Engineer: The target is the ribosome assembly RNA-binding protein YhbY, from Lactobacillaceae.

Target sequence: MKLTGKQKRFLRARANRLRPIFEIGKNGPSAVWLTEIQRALASRELIKVNVLQNSATSLADIQTYIETNSDVVVVQTIGKTLILFKPSNHQNHQEISKKVFSI

Starting antibody Fv, each chain numbered in sequence from its own first residue: VH: QVQLQQSGPELVRPGVSVKISCKGSGHTFTKDQMHWVRQSHVKSLEWIGVIFPQASMFNYNQRFKGKATMTVDKSSSTAYLELARLTSEDSAIYYCSRGSEPIPDLMVYWGQGTTLTVSS VL: DIMLTQSPLSLPVSLGDQASISCRSSQGVPYFENNYYLEWYLQKPGQSPKLLIYKASNRYSGVPDRFSGSGSGTDFILKISRVEAEDLGVYYCFQNLDSPYTFGGGTKLEIK

Modelled complex:
């Protein structure tokens, strides 16, 4: 999906108060890895993840993998950090996406 | 039925390392997050971190970076917590815990605990 | 770090009483956009903790309906409508909004 600049700015502002919930190891992205990311997003909708410095895969390649193989939005990359967004299908977990799409 | 079996009690001297095991049963071991939590008389319950066995993903409580190392052996369905440079402040009961569908990030199933005593 | 302060430290009761246990977060709230990342656990003597409540007010599967969680902002309450012997032990609140995830100090529910 595509977000407006205003929607992305909202998500970045909210993500500033978050700490990374995962660090991604040196094995690079995989289908299993992306499945776990999407499970976390189903509960949280907005997360930060870090990539270990010794990873063989660049942050840009990780972003491309995510965007090619899922509907997860990469809101921002900063240093070794990705900020990820996906609307939840569970009504009890949709507070962020409801706000984002009202903008 | 999910069961987590932890290794037995440890009595060690300060300055050494110890490795605690947590063996899961069934095929779900590799699908879910594995948390480590310790419980001491002084600080009560402390979350140490979480590891995702198949995805090479983890998160450590910053207080335990350099102290604790979480690993997984998928072939034996066993998670490990290694604790380094032990002091008496590390004396505690150490628990492993994992989530369950449909809410995999909760701490639903717990091991029985491993008592670590660090004394001179 | 988000610190969770529980009160009371010890709560003596008679069987059949109602009990209330408080959990207060010290700064920031254990929520994000009205999702409260606060859980309650019971640890019975000699046992591992057991999950009771997640997201402040949702009972986990198999938890008796005499347990209820509520609260908002920085203040959260666990209520037990009619205390039974199996409910005795130490209750902990827990937040998983922001790393490091943290527990409250515990509240011991015990017989008068």
């Amino acid at each position: 999906m595509k977000l407006t600049g205003k929607q992305k700015r909202f998500l970045r502002a909210r993500a500033n108060r978050l700490r990374p919930i995962f660090e991604i190891g040196k094995n690079g992205p995989s289908a299993v890895w992306l499945t776990e990311i999407q499970r976390a997003l189903a509960s949280r909708e907005l997360i930060k993840v870090n990539v270990l410095q010794n990873s063989a895969t660049s942050l840009a390649d990780i972003q491309t993998y995510i965007e090619t193989n899922s509907d997860v939005v990469v809101v921002q990359t900063i240093g070794k950090t990705l900020i990820l967004f996906k609307p939840s299908n569970h009504q009890n977990h949709q507070e962020i996406s409801k706000k984002v799409f009202s903008i | 039925q999910v069961q987590l079996q932890q290794s037995g009690p440890e009595l060690v001297r300060p300055g050494v390392s110890v490795k605690i095991s947590c063996k899961g049963s069934g095929h779900t071991f590799t699908k879910d997050q594995m948390h480590w939590v310790r419980q001491s008389h002084v600080k009560s319950l402390e979350w140490i971190g979480v590891i995702f066995p198949q995805a090479s993903m983890f998160n450590y409580n910053q207080r335990f970076k350099g102290k604790a190392t979480m690993t997984v052996d998928k072939s034996s369905s066993t998670a490990y917590l290694e604790l380094a440079r032990l002091t008496s402040e590390d004396s505690a009961i150490y628990y492993c815990s994992r989530g369950s569908e449909p809410i995999p990030d909760l701490m639903v199933y717990w091991g029985q605990g491993t008592t670590l005593t660090v004394s001179s | 770090d988000i610190m969770l302060t529980q009160s009371p430290l010890s709560l003596p009761v008679s069987l059949g009483d109602q009990a209330s246990i408080s959990c207060r977060s010290s700064q920031g709230v254990p929520y994000f956009e009205n999702n409260y990342y606060l859980e309650w656990y019971l640890q019975k003597p000699g046992q591992s903790p057991k999950l009771l409540i997640y997201k402040a007010s949702n009972r986990y599967s198999g938890v008796p309906d005499r347990f209820s969680g509520s609260g908002s902002g920085t203040d959260f309450i666990l209520k037990i409508s009619r205390v039974e012997a199996e409910d005795l032990g130490v209750y902990y609140c827990f937040q998983n909004l922001d790393s490091p995830y943290t527990f409250g100090g515990g509240t011991k529910l015990e017989i008068k």

Nothing here has been tested at the bench: the structures and the effects on binding alike are a model's predictions. The first variant combines three mutations: VH Ala55 to Tyr in CDR-H2, with VL Asp98 to Leu and VL Ser99 to Tyr in CDR-L3. How does it do?

Analyst: It underperforms the starting design in silico by a wide margin, so the start remains the best design so far. There, VH Ala55 rests against target Trp33 and Glu36, while the VL Asp98 side chain hydrogen-bonds to the backbone of target Arg19. VL Ser99 only grazes Arg19. The model finds no reliable placement for the variant, so there are no new contacts to read. Tyr is far larger than Ala, and crowding at VH 55 may contribute, but the three mutations can't be separated.

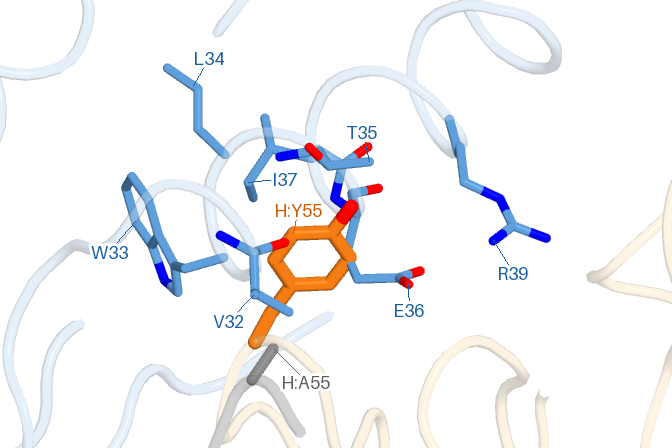
Close-up of VH Ala55 to Tyr, with the old side chain gray, the new one orange and target residues including Trp33 and Glu36 blue, the variant laid onto the earlier design's pose. Throughout, dashed lines are the polar contacts of just the one model drawn; some don't hold up in repeat predictions, and the text doesn't count them.

Engineer: Next is a single mutation in CDR-L3, VL Leu97 to Gly.

Analyst: Predicted affinity falls sharply, and the best design so far is unchanged. Leu97 makes only slight contact with target Arg44, and the variant has no dependable modelled pose. So small a contact doesn't explain so large a drop. Gly has no side chain and is more flexible, so the loop itself may be less well held.

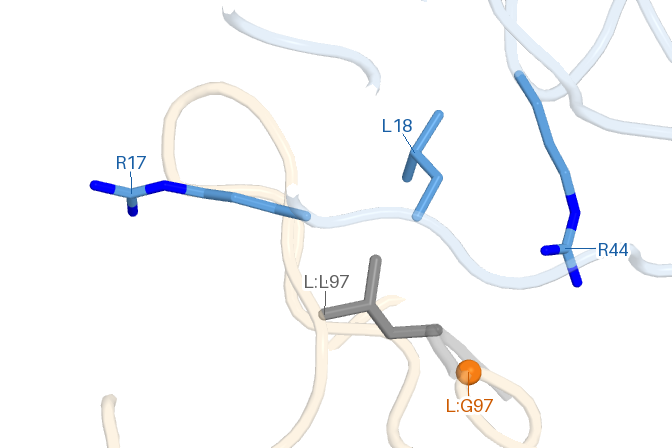
Close-up of VL Leu97 to Gly, with target residues Arg17, Leu18 and Arg44.

Engineer: Now three mutations in CDR-L1: VL Phe32 to Asp, Glu33 to Asn and Asn35 to His.

Analyst: This variant is less likely to bind, by the model, and it isn't carried forward. Phe32 had packed on target Arg14, Leu46 and Ile96; Asp32 instead sits near Glu95, which carries the same negative charge. Glu33 had formed salt bridges with target Arg14 and Lys99, whereas Asn33 just brushes Lys99. His35 does gain a hydrogen bond to Glu95. Losing the negative charge that faced two basic residues probably costs something, though the trial doesn't isolate it.

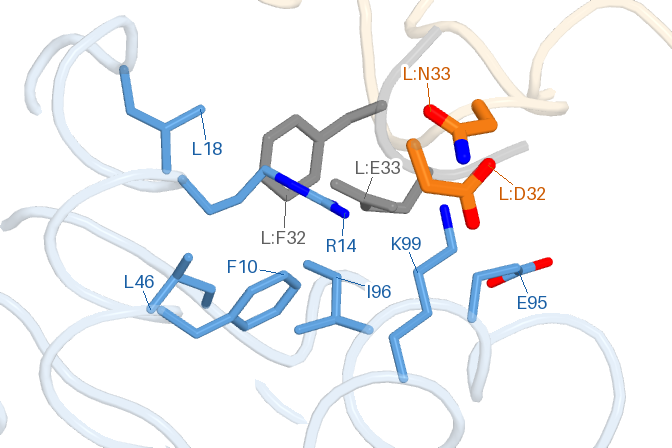
Close-up of VL Phe32 to Asp and Glu33 to Asn, with target residues including Arg14, Leu46, Glu95 and Lys99.

Engineer: What about VH Asn59 to Trp in CDR-H2, together with VL Asp98 to Asn and Ser99 to Ala in CDR-L3?

Analyst: It falls far behind the best design so far in predicted affinity, and the start stays in place. The VH Asn59 side chain had hydrogen-bonded to the backbone of target Ile21 and packed against that residue. VL Asp98 had held the Arg19 backbone, with Ser99 lightly touching Arg19. The model can't place the variant with any certainty. Asn98 is close to Asp in size but lacks its negative charge, which may matter beside Arg19; the bulky Trp59 is an equally open suspect.

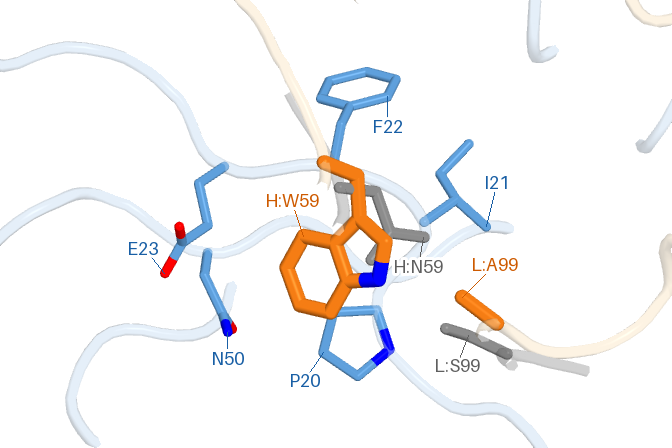
Close-up of VH Asn59 to Trp and VL Ser99 to Ala, with target residues including Pro20, Ile21 and Phe22.

Engineer: A single mutation in CDR-H1 follows: VH Lys31 to Ser.

Analyst: This one outperforms the start in silico and becomes the best design so far. The contacts alone don't explain it. Lys31 had made a hydrogen bond to target Arg39 through its backbone, and Ser31 only skims Glu36 and Arg39. Elsewhere, VH Asp32 loses its salt bridge with Arg39, and VH Gln54 loses its packing on Val32. One possible inference is that removing a positive charge near the positive Arg39 eases repulsion.

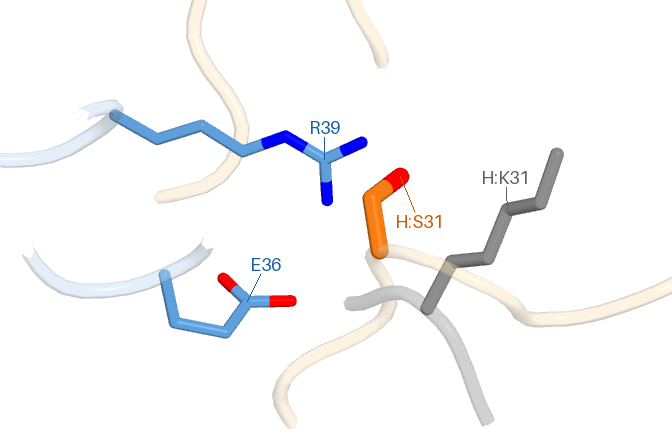
Close-up of VH Lys31 to Ser, with target residues Glu36 and Arg39.

Engineer: With Ser31 in place, the next variant has VH Ala55 to Gly in CDR-H2, VH Asp105 to Arg in CDR-H3 and VL Glu33 to Gly in CDR-L1.

Analyst: Predicted affinity is essentially level, so the best design so far stands. Ala55 had packed on target Val32, Trp33 and Glu36; Gly55 merely grazes Gly25 and Lys26. Asp105 had paired with target Arg44, while Arg105 pairs with Glu36 but lies close to the like-charged Arg39. Gly33 has no lasting contact where Glu33 had bridged Arg14 and Lys99. The modelled pose also shifts, so the new salt bridge may offset some losses, but this isn't a clean test of the original arrangement.

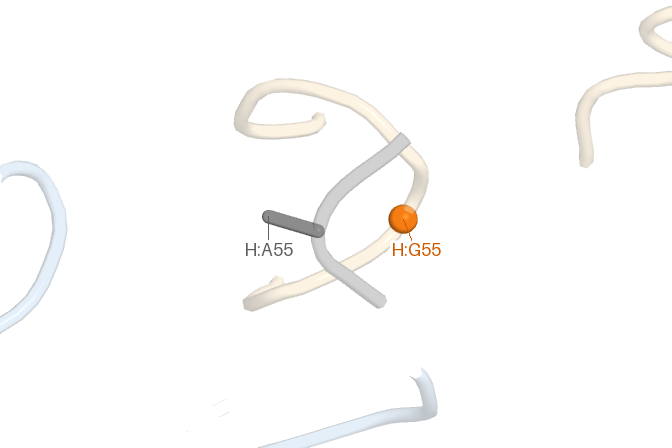
Close-up of VH Ala55 to Gly, with the old binder laid onto the new pose and no target residue close enough to be drawn.

Engineer: Then VH Ala55 to Leu and Met57 to Tyr, both in CDR-H2, with VL Lys55 to His in CDR-L2.

Analyst: The variant is much less likely to bind, by the model, and isn't kept. In the best design so far, VH Met57 packs on target Phe22, Ile24, Trp33, Glu36 and Ile37, next to Ala55 on Val32, Trp33 and Glu36. VL Lys55 hydrogen-bonds to His93 and, through its side chain, to the Ser43 backbone. No trustworthy pose emerges for the variant. Both VH replacements are larger than the originals, so poor fit is a reasonable inference, but the share of each mutation is unknown.

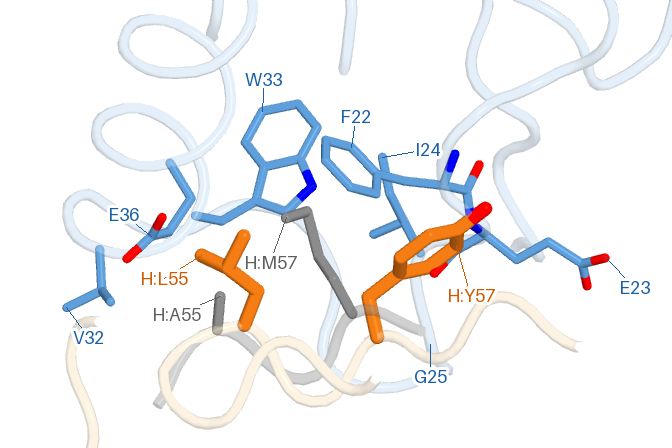
Close-up of VH Ala55 to Leu and Met57 to Tyr, with target residues including Phe22, Ile24, Trp33 and Glu36, the variant laid onto the earlier design's pose.

Engineer: How does this trio fare: VH Gln54 to Asp and Ser56 to Asn in CDR-H2, and VL Asn34 to Asp in CDR-L1?

Analyst: Predicted affinity rises, and this variant becomes the best design so far. VH Gln54 had scarcely met Val32; Asp54 hydrogen-bonds to target Ser30. At VH 56, the backbone bond to the Gly25 backbone persists, and the Asn side chain adds hydrogen bonds to the backbones of Gly25, Asn27 and Gly28. VL Asp34 gains a salt bridge with target Lys99, despite lying near the like-charged Glu95. Small losses appear elsewhere, including a VL Tyr37 bond to the Ser43 backbone. The added polar contacts plausibly help, but the gain belongs to the trio.

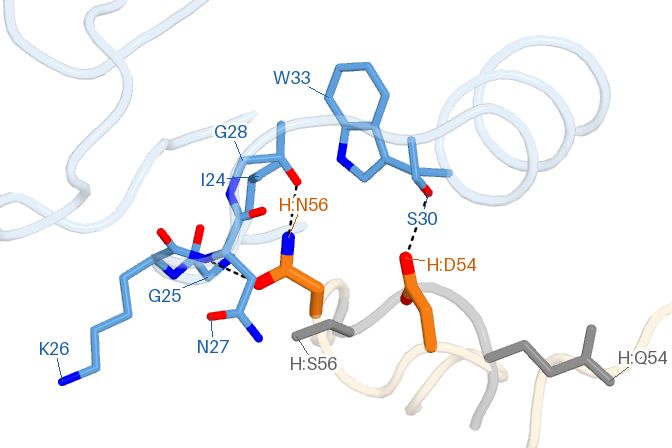
Close-up of VH Gln54 to Asp and Ser56 to Asn, with target residues including Gly25, Asn27, Gly28 and Ser30.

Engineer: On that design, try VH Phe29 to Ser in CDR-H1, VH Pro104 to Phe in CDR-H3 and VL Tyr101 to Arg in CDR-L3.

Analyst: It underperforms heavily in silico, leaving the best design so far as it was. VH position 29 has no stable target contact before or after, and position 104 packs on target Arg39 either way. VL Tyr101 had lightly touched Ile21 and Arg44; Arg101 sits close to Arg44, positive against positive. That repulsion is a fair suspect, but not a proven one. VL Asp1 and Ser99 also lose their bonds to target Arg19.

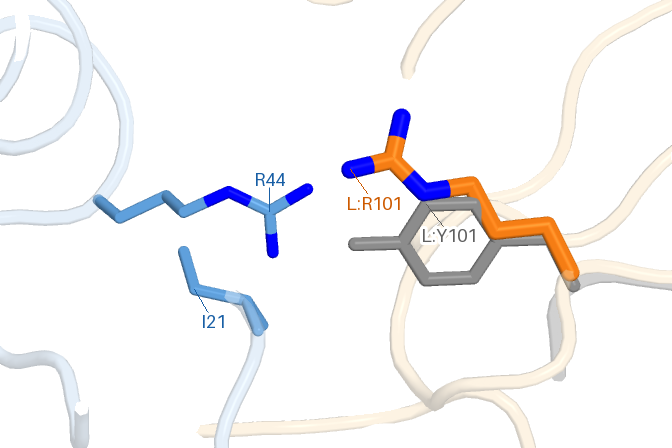
Close-up of VL Tyr101 to Arg, with target residues Ile21 and Arg44.

Engineer: The next set is VH Asn56 to Lys and Phe58 to Lys in CDR-H2, plus VL Asn96 to Glu in CDR-L3.

Analyst: Predicted affinity drops by a large amount, and nothing is carried forward. Asn56 holds the Gly25 to Gly28 stretch of the target. Phe58 shares a backbone-to-backbone bond with Glu23 and packs on Glu23, Gly25 and Leu52. VL Asn96 bonds to target Arg44 through its backbone. The variant's placement is too uncertain to compare. Lys lacks the aromatic surface of Phe58, which may weaken the packing, though all three mutations remain candidates.

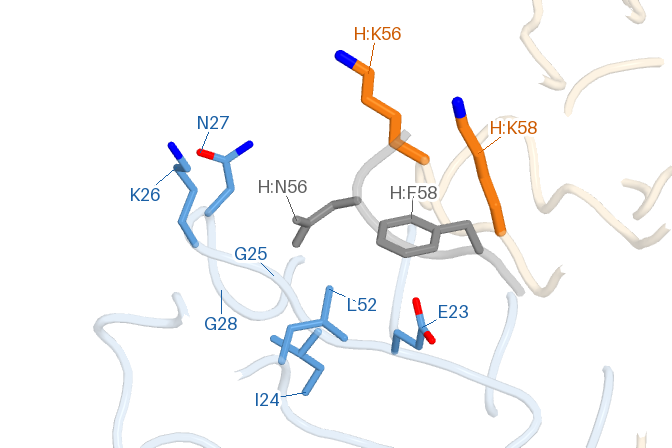
Close-up of VH Asn56 to Lys and Phe58 to Lys, with target residues including Glu23, Gly25, Asn27 and Leu52.

Engineer: And VH Asn56 to Leu, with VL Asn96 to Leu and Tyr101 to Gly in CDR-L3?

Analyst: By the model, this variant is far less likely to bind, and the best design so far holds. The same Asn56 hydrogen bonds are at stake, along with the VL Asn96 backbone bond to Arg44 and the light touch of VL Tyr101 on Ile21 and Arg44. Again the model commits to no pose. A Leu side chain can't hydrogen-bond, so it can't replace what Asn56 does, but the two VL mutations may be costly too.

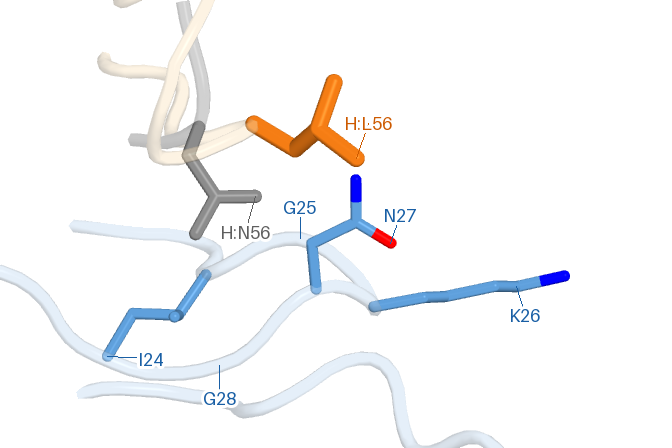
Close-up of VH Asn56 to Leu, with target residues including Gly25, Asn27 and Gly28.

Engineer: Now position 56 by itself: VH Asn56 to Gly.

Analyst: The variant underperforms in silico, and Asn56 stays. This is a clean comparison. Gly56 keeps the backbone-to-backbone bond with target Gly25, but the side-chain bonds to Gly25, Asn27 and Gly28 disappear, as does the packing on Gly25 and Asn27. VH Ala55 regains contact with Val32, evidently without making up the difference. The inference is that the polar Asn side chain itself earns predicted affinity here.

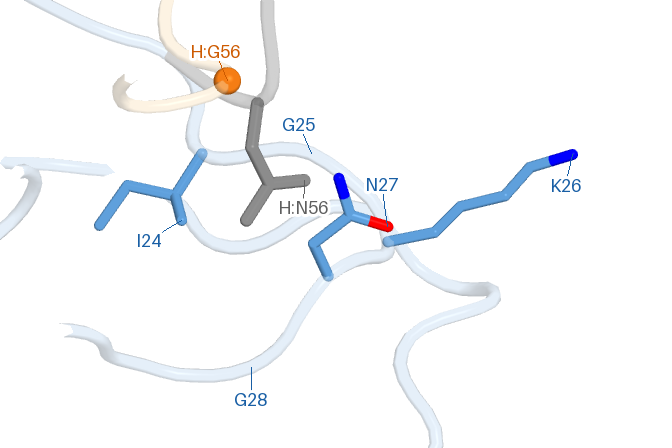
Close-up of VH Asn56 to Gly, with target residues including Gly25, Asn27 and Gly28.

Engineer: Next, VH Phe52 to Ile in CDR-H2, with VL Asp98 to Ser and Tyr101 to Glu in CDR-L3.

Analyst: It trails the best design so far by a wide margin in predicted affinity and is dropped. Ile52 still packs on target Phe22 and Glu36, as Phe52 did. VL Ser98 has a weaker hold on Arg19 than Asp98, and Glu101 loses the faint contacts of Tyr101. VH Asn56, though unmutated, loses its bond to the Gly25 backbone and its packing on Gly25 and Asn27. That loosening may be part of the cost, but no single mutation can be blamed.

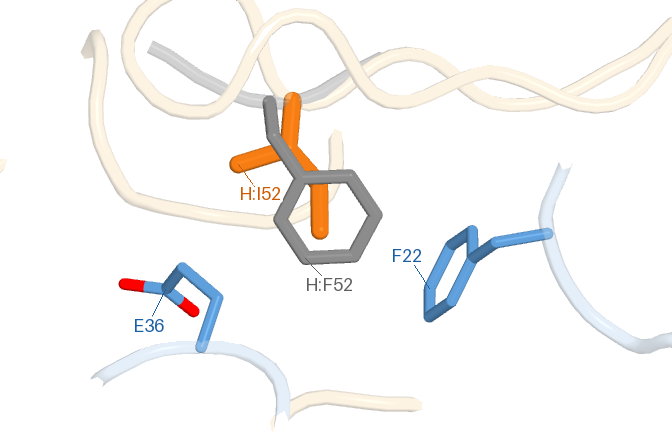
Close-up of VH Phe52 to Ile, with target residues Phe22 and Glu36.

Engineer: What happens with VH Pro102 to Glu in CDR-H3, VL Tyr31 to Val in CDR-L1 and VL Leu97 to Phe in CDR-L3?

Analyst: Predicted affinity falls steeply, and the best design so far is retained. The original residues do little directly: VH Pro102 brushes target His90, VL Tyr31 has no steady contact, and VL Leu97 lightly meets Leu18 and Arg44. With no firm pose for the variant, the contacts leave the size of the drop unexplained. Phe is bulkier than Leu, so a poorer fit at VL 97 is possible.

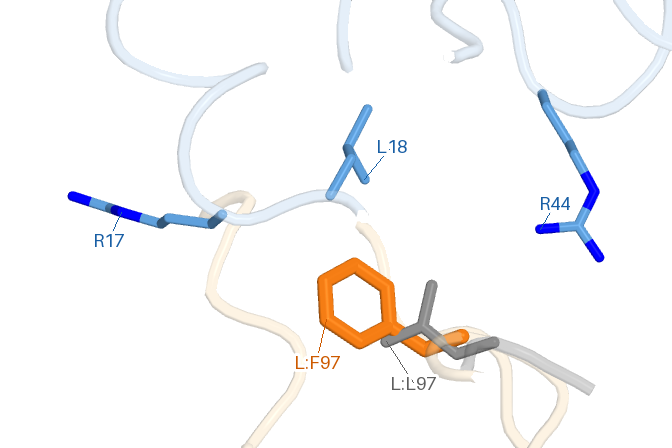
Close-up of VL Leu97 to Phe, with target residues Arg17, Leu18 and Arg44.

Engineer: Consider VH Phe29 to Ser in CDR-H1, Met57 to Leu in CDR-H2 and Pro104 to Phe in CDR-H3.

Analyst: This variant outperforms in silico and becomes the best design so far. Ser29 slightly touches target Arg39. Leu57 keeps the packing on Phe22 and Ile37 but gives up Ile24, Trp33 and Glu36. Phe104 still packs on Arg39 and adds a backbone hydrogen bond to Ser43. Ser29 and Phe104 also appeared in the variant with VL Arg101, which did badly. That comparison deepens suspicion of Arg101, but Leu57 differs as well, so credit stays shared. Compact, greasy Leu may simply suit the nonpolar surface of Phe22 and Ile37.

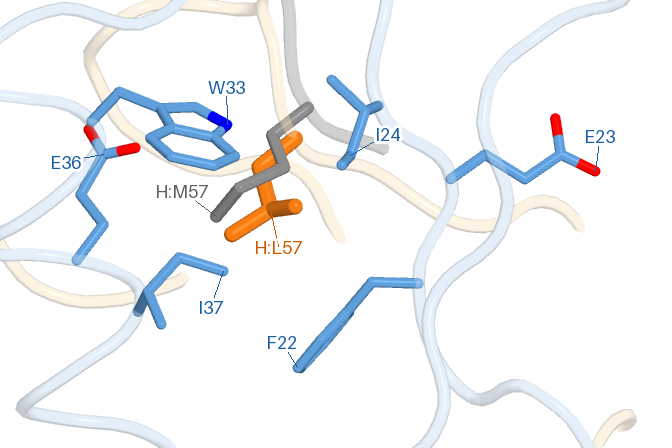
Close-up of VH Met57 to Leu, with target residues including Phe22, Ile24, Trp33 and Ile37.

Engineer: From there, VH Asp32 to Phe in CDR-H1, VH Pro102 to Glu in CDR-H3 and VL Leu97 to Phe in CDR-L3.

Analyst: The variant is far less likely to bind, by the model, so the best design so far doesn't change. Its contacts don't account for that. Phe32 only skims target Glu36 and Arg39, and Glu102 makes no steady contact. VL Phe97 packs on Leu18, and VH Asp54, Asn56 and Asp105 each gain a hydrogen bond. Against this, VH Ile103 loses His93, and VL Phe32 loses Arg17. Perhaps the larger Phe97 disturbs its surroundings, but that is only a guess.

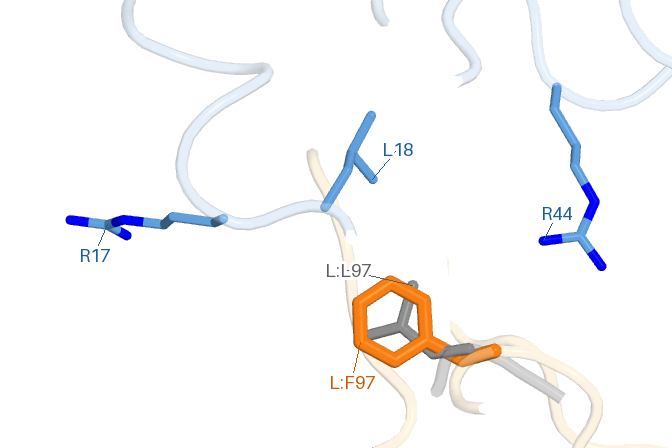
Close-up of VL Leu97 to Phe, with target residues Arg17, Leu18 and Arg44.

Engineer: One more look at CDR-H2, with a lone mutation: VH Leu57 to Tyr.

Analyst: It underperforms in silico by a large margin, and Leu57 remains. Leu57 packs on target Phe22 and Ile37, whereas the model gives Tyr57 no settled position. Because nothing else changes, the loss belongs to this mutation. Tyr is bulkier and carries a polar hydroxyl, so it probably fits this nonpolar spot less well.

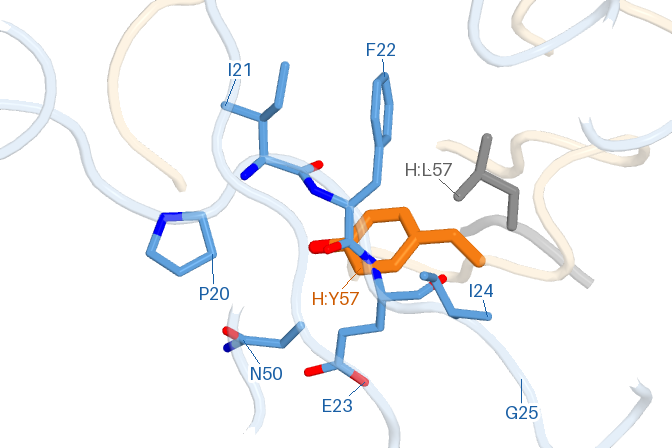
Close-up of VH Leu57 to Tyr, with target residues including Ile21, Phe22, Glu23 and Ile24, the variant laid onto the earlier design's pose.

Engineer: Which design finishes as the overall best?

Analyst: The one with VH Ser29, Ser31, Asp54, Asn56, Leu57 and Phe104, and VL Asp34. Its predicted affinity is far above the start's, and its modelled interface is well defined.

Final design: VH: QVQLQQSGPELVRPGVSVKISCKGSGHTSTSDQMHWVRQSHVKSLEWIGVIFPDANLFNYNQRFKGKATMTVDKSSSTAYLELARLTSEDSAIYYCSRGSEPIFDLMVYWGQGTTLTVSS VL: DIMLTQSPLSLPVSLGDQASISCRSSQGVPYFEDNYYLEWYLQKPGQSPKLLIYKASNRYSGVPDRFSGSGSGTDFILKISRVEAEDLGVYYCFQNLDSPYTFGGGTKLEIK

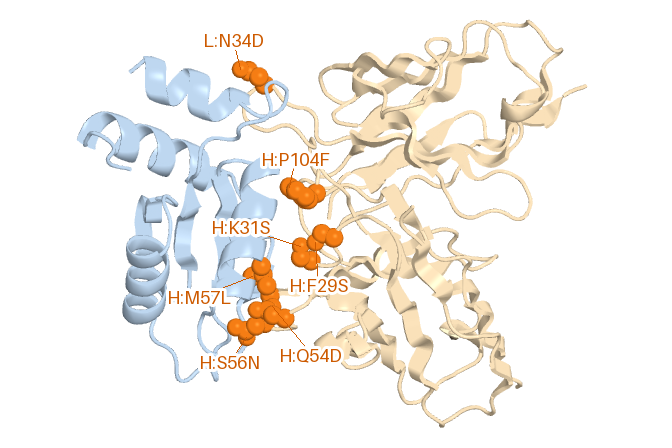
The whole final complex, with the target pale blue, the binder pale orange and the side chains that differ from the start shown as orange spheres.

Engineer: So what does this target want from a binder?

Analyst: The predictions favor a CDR-H2 that combines greasy packing with precise polar contacts. VH 57 wants a compact, nonpolar side chain against target Phe22 and Ile37: Leu serves well, and Tyr fails even alone. VH 56 wants Asn, whose side chain holds the backbone from Gly25 to Gly28; Gly alone is worse, and Lys and Leu fare badly in combinations. Phe52 and Phe58 supply aromatic packing, and Asn59 holds Ile21, though their replacements were only tried in groups. VH 55 seems best kept small, with the same doubt.

Around the target's basic residues, the predictions favor acidic side chains: VH Asp105 facing Arg44, and VL Glu33 and Asp34 facing Arg14 and Lys99. VL Asp98 beside Arg19 also looks worth keeping, although its replacements always came with other mutations. Near Arg39, Ser is better than Lys at VH 31, while VH Phe104 offers packing.

VL Leu97 is best left alone: Gly fails by itself, and Phe fails in both combinations that include it. The other things to avoid are bulk at VH 55 and 57 and, more tentatively, a positive charge at VL 101 near Arg44.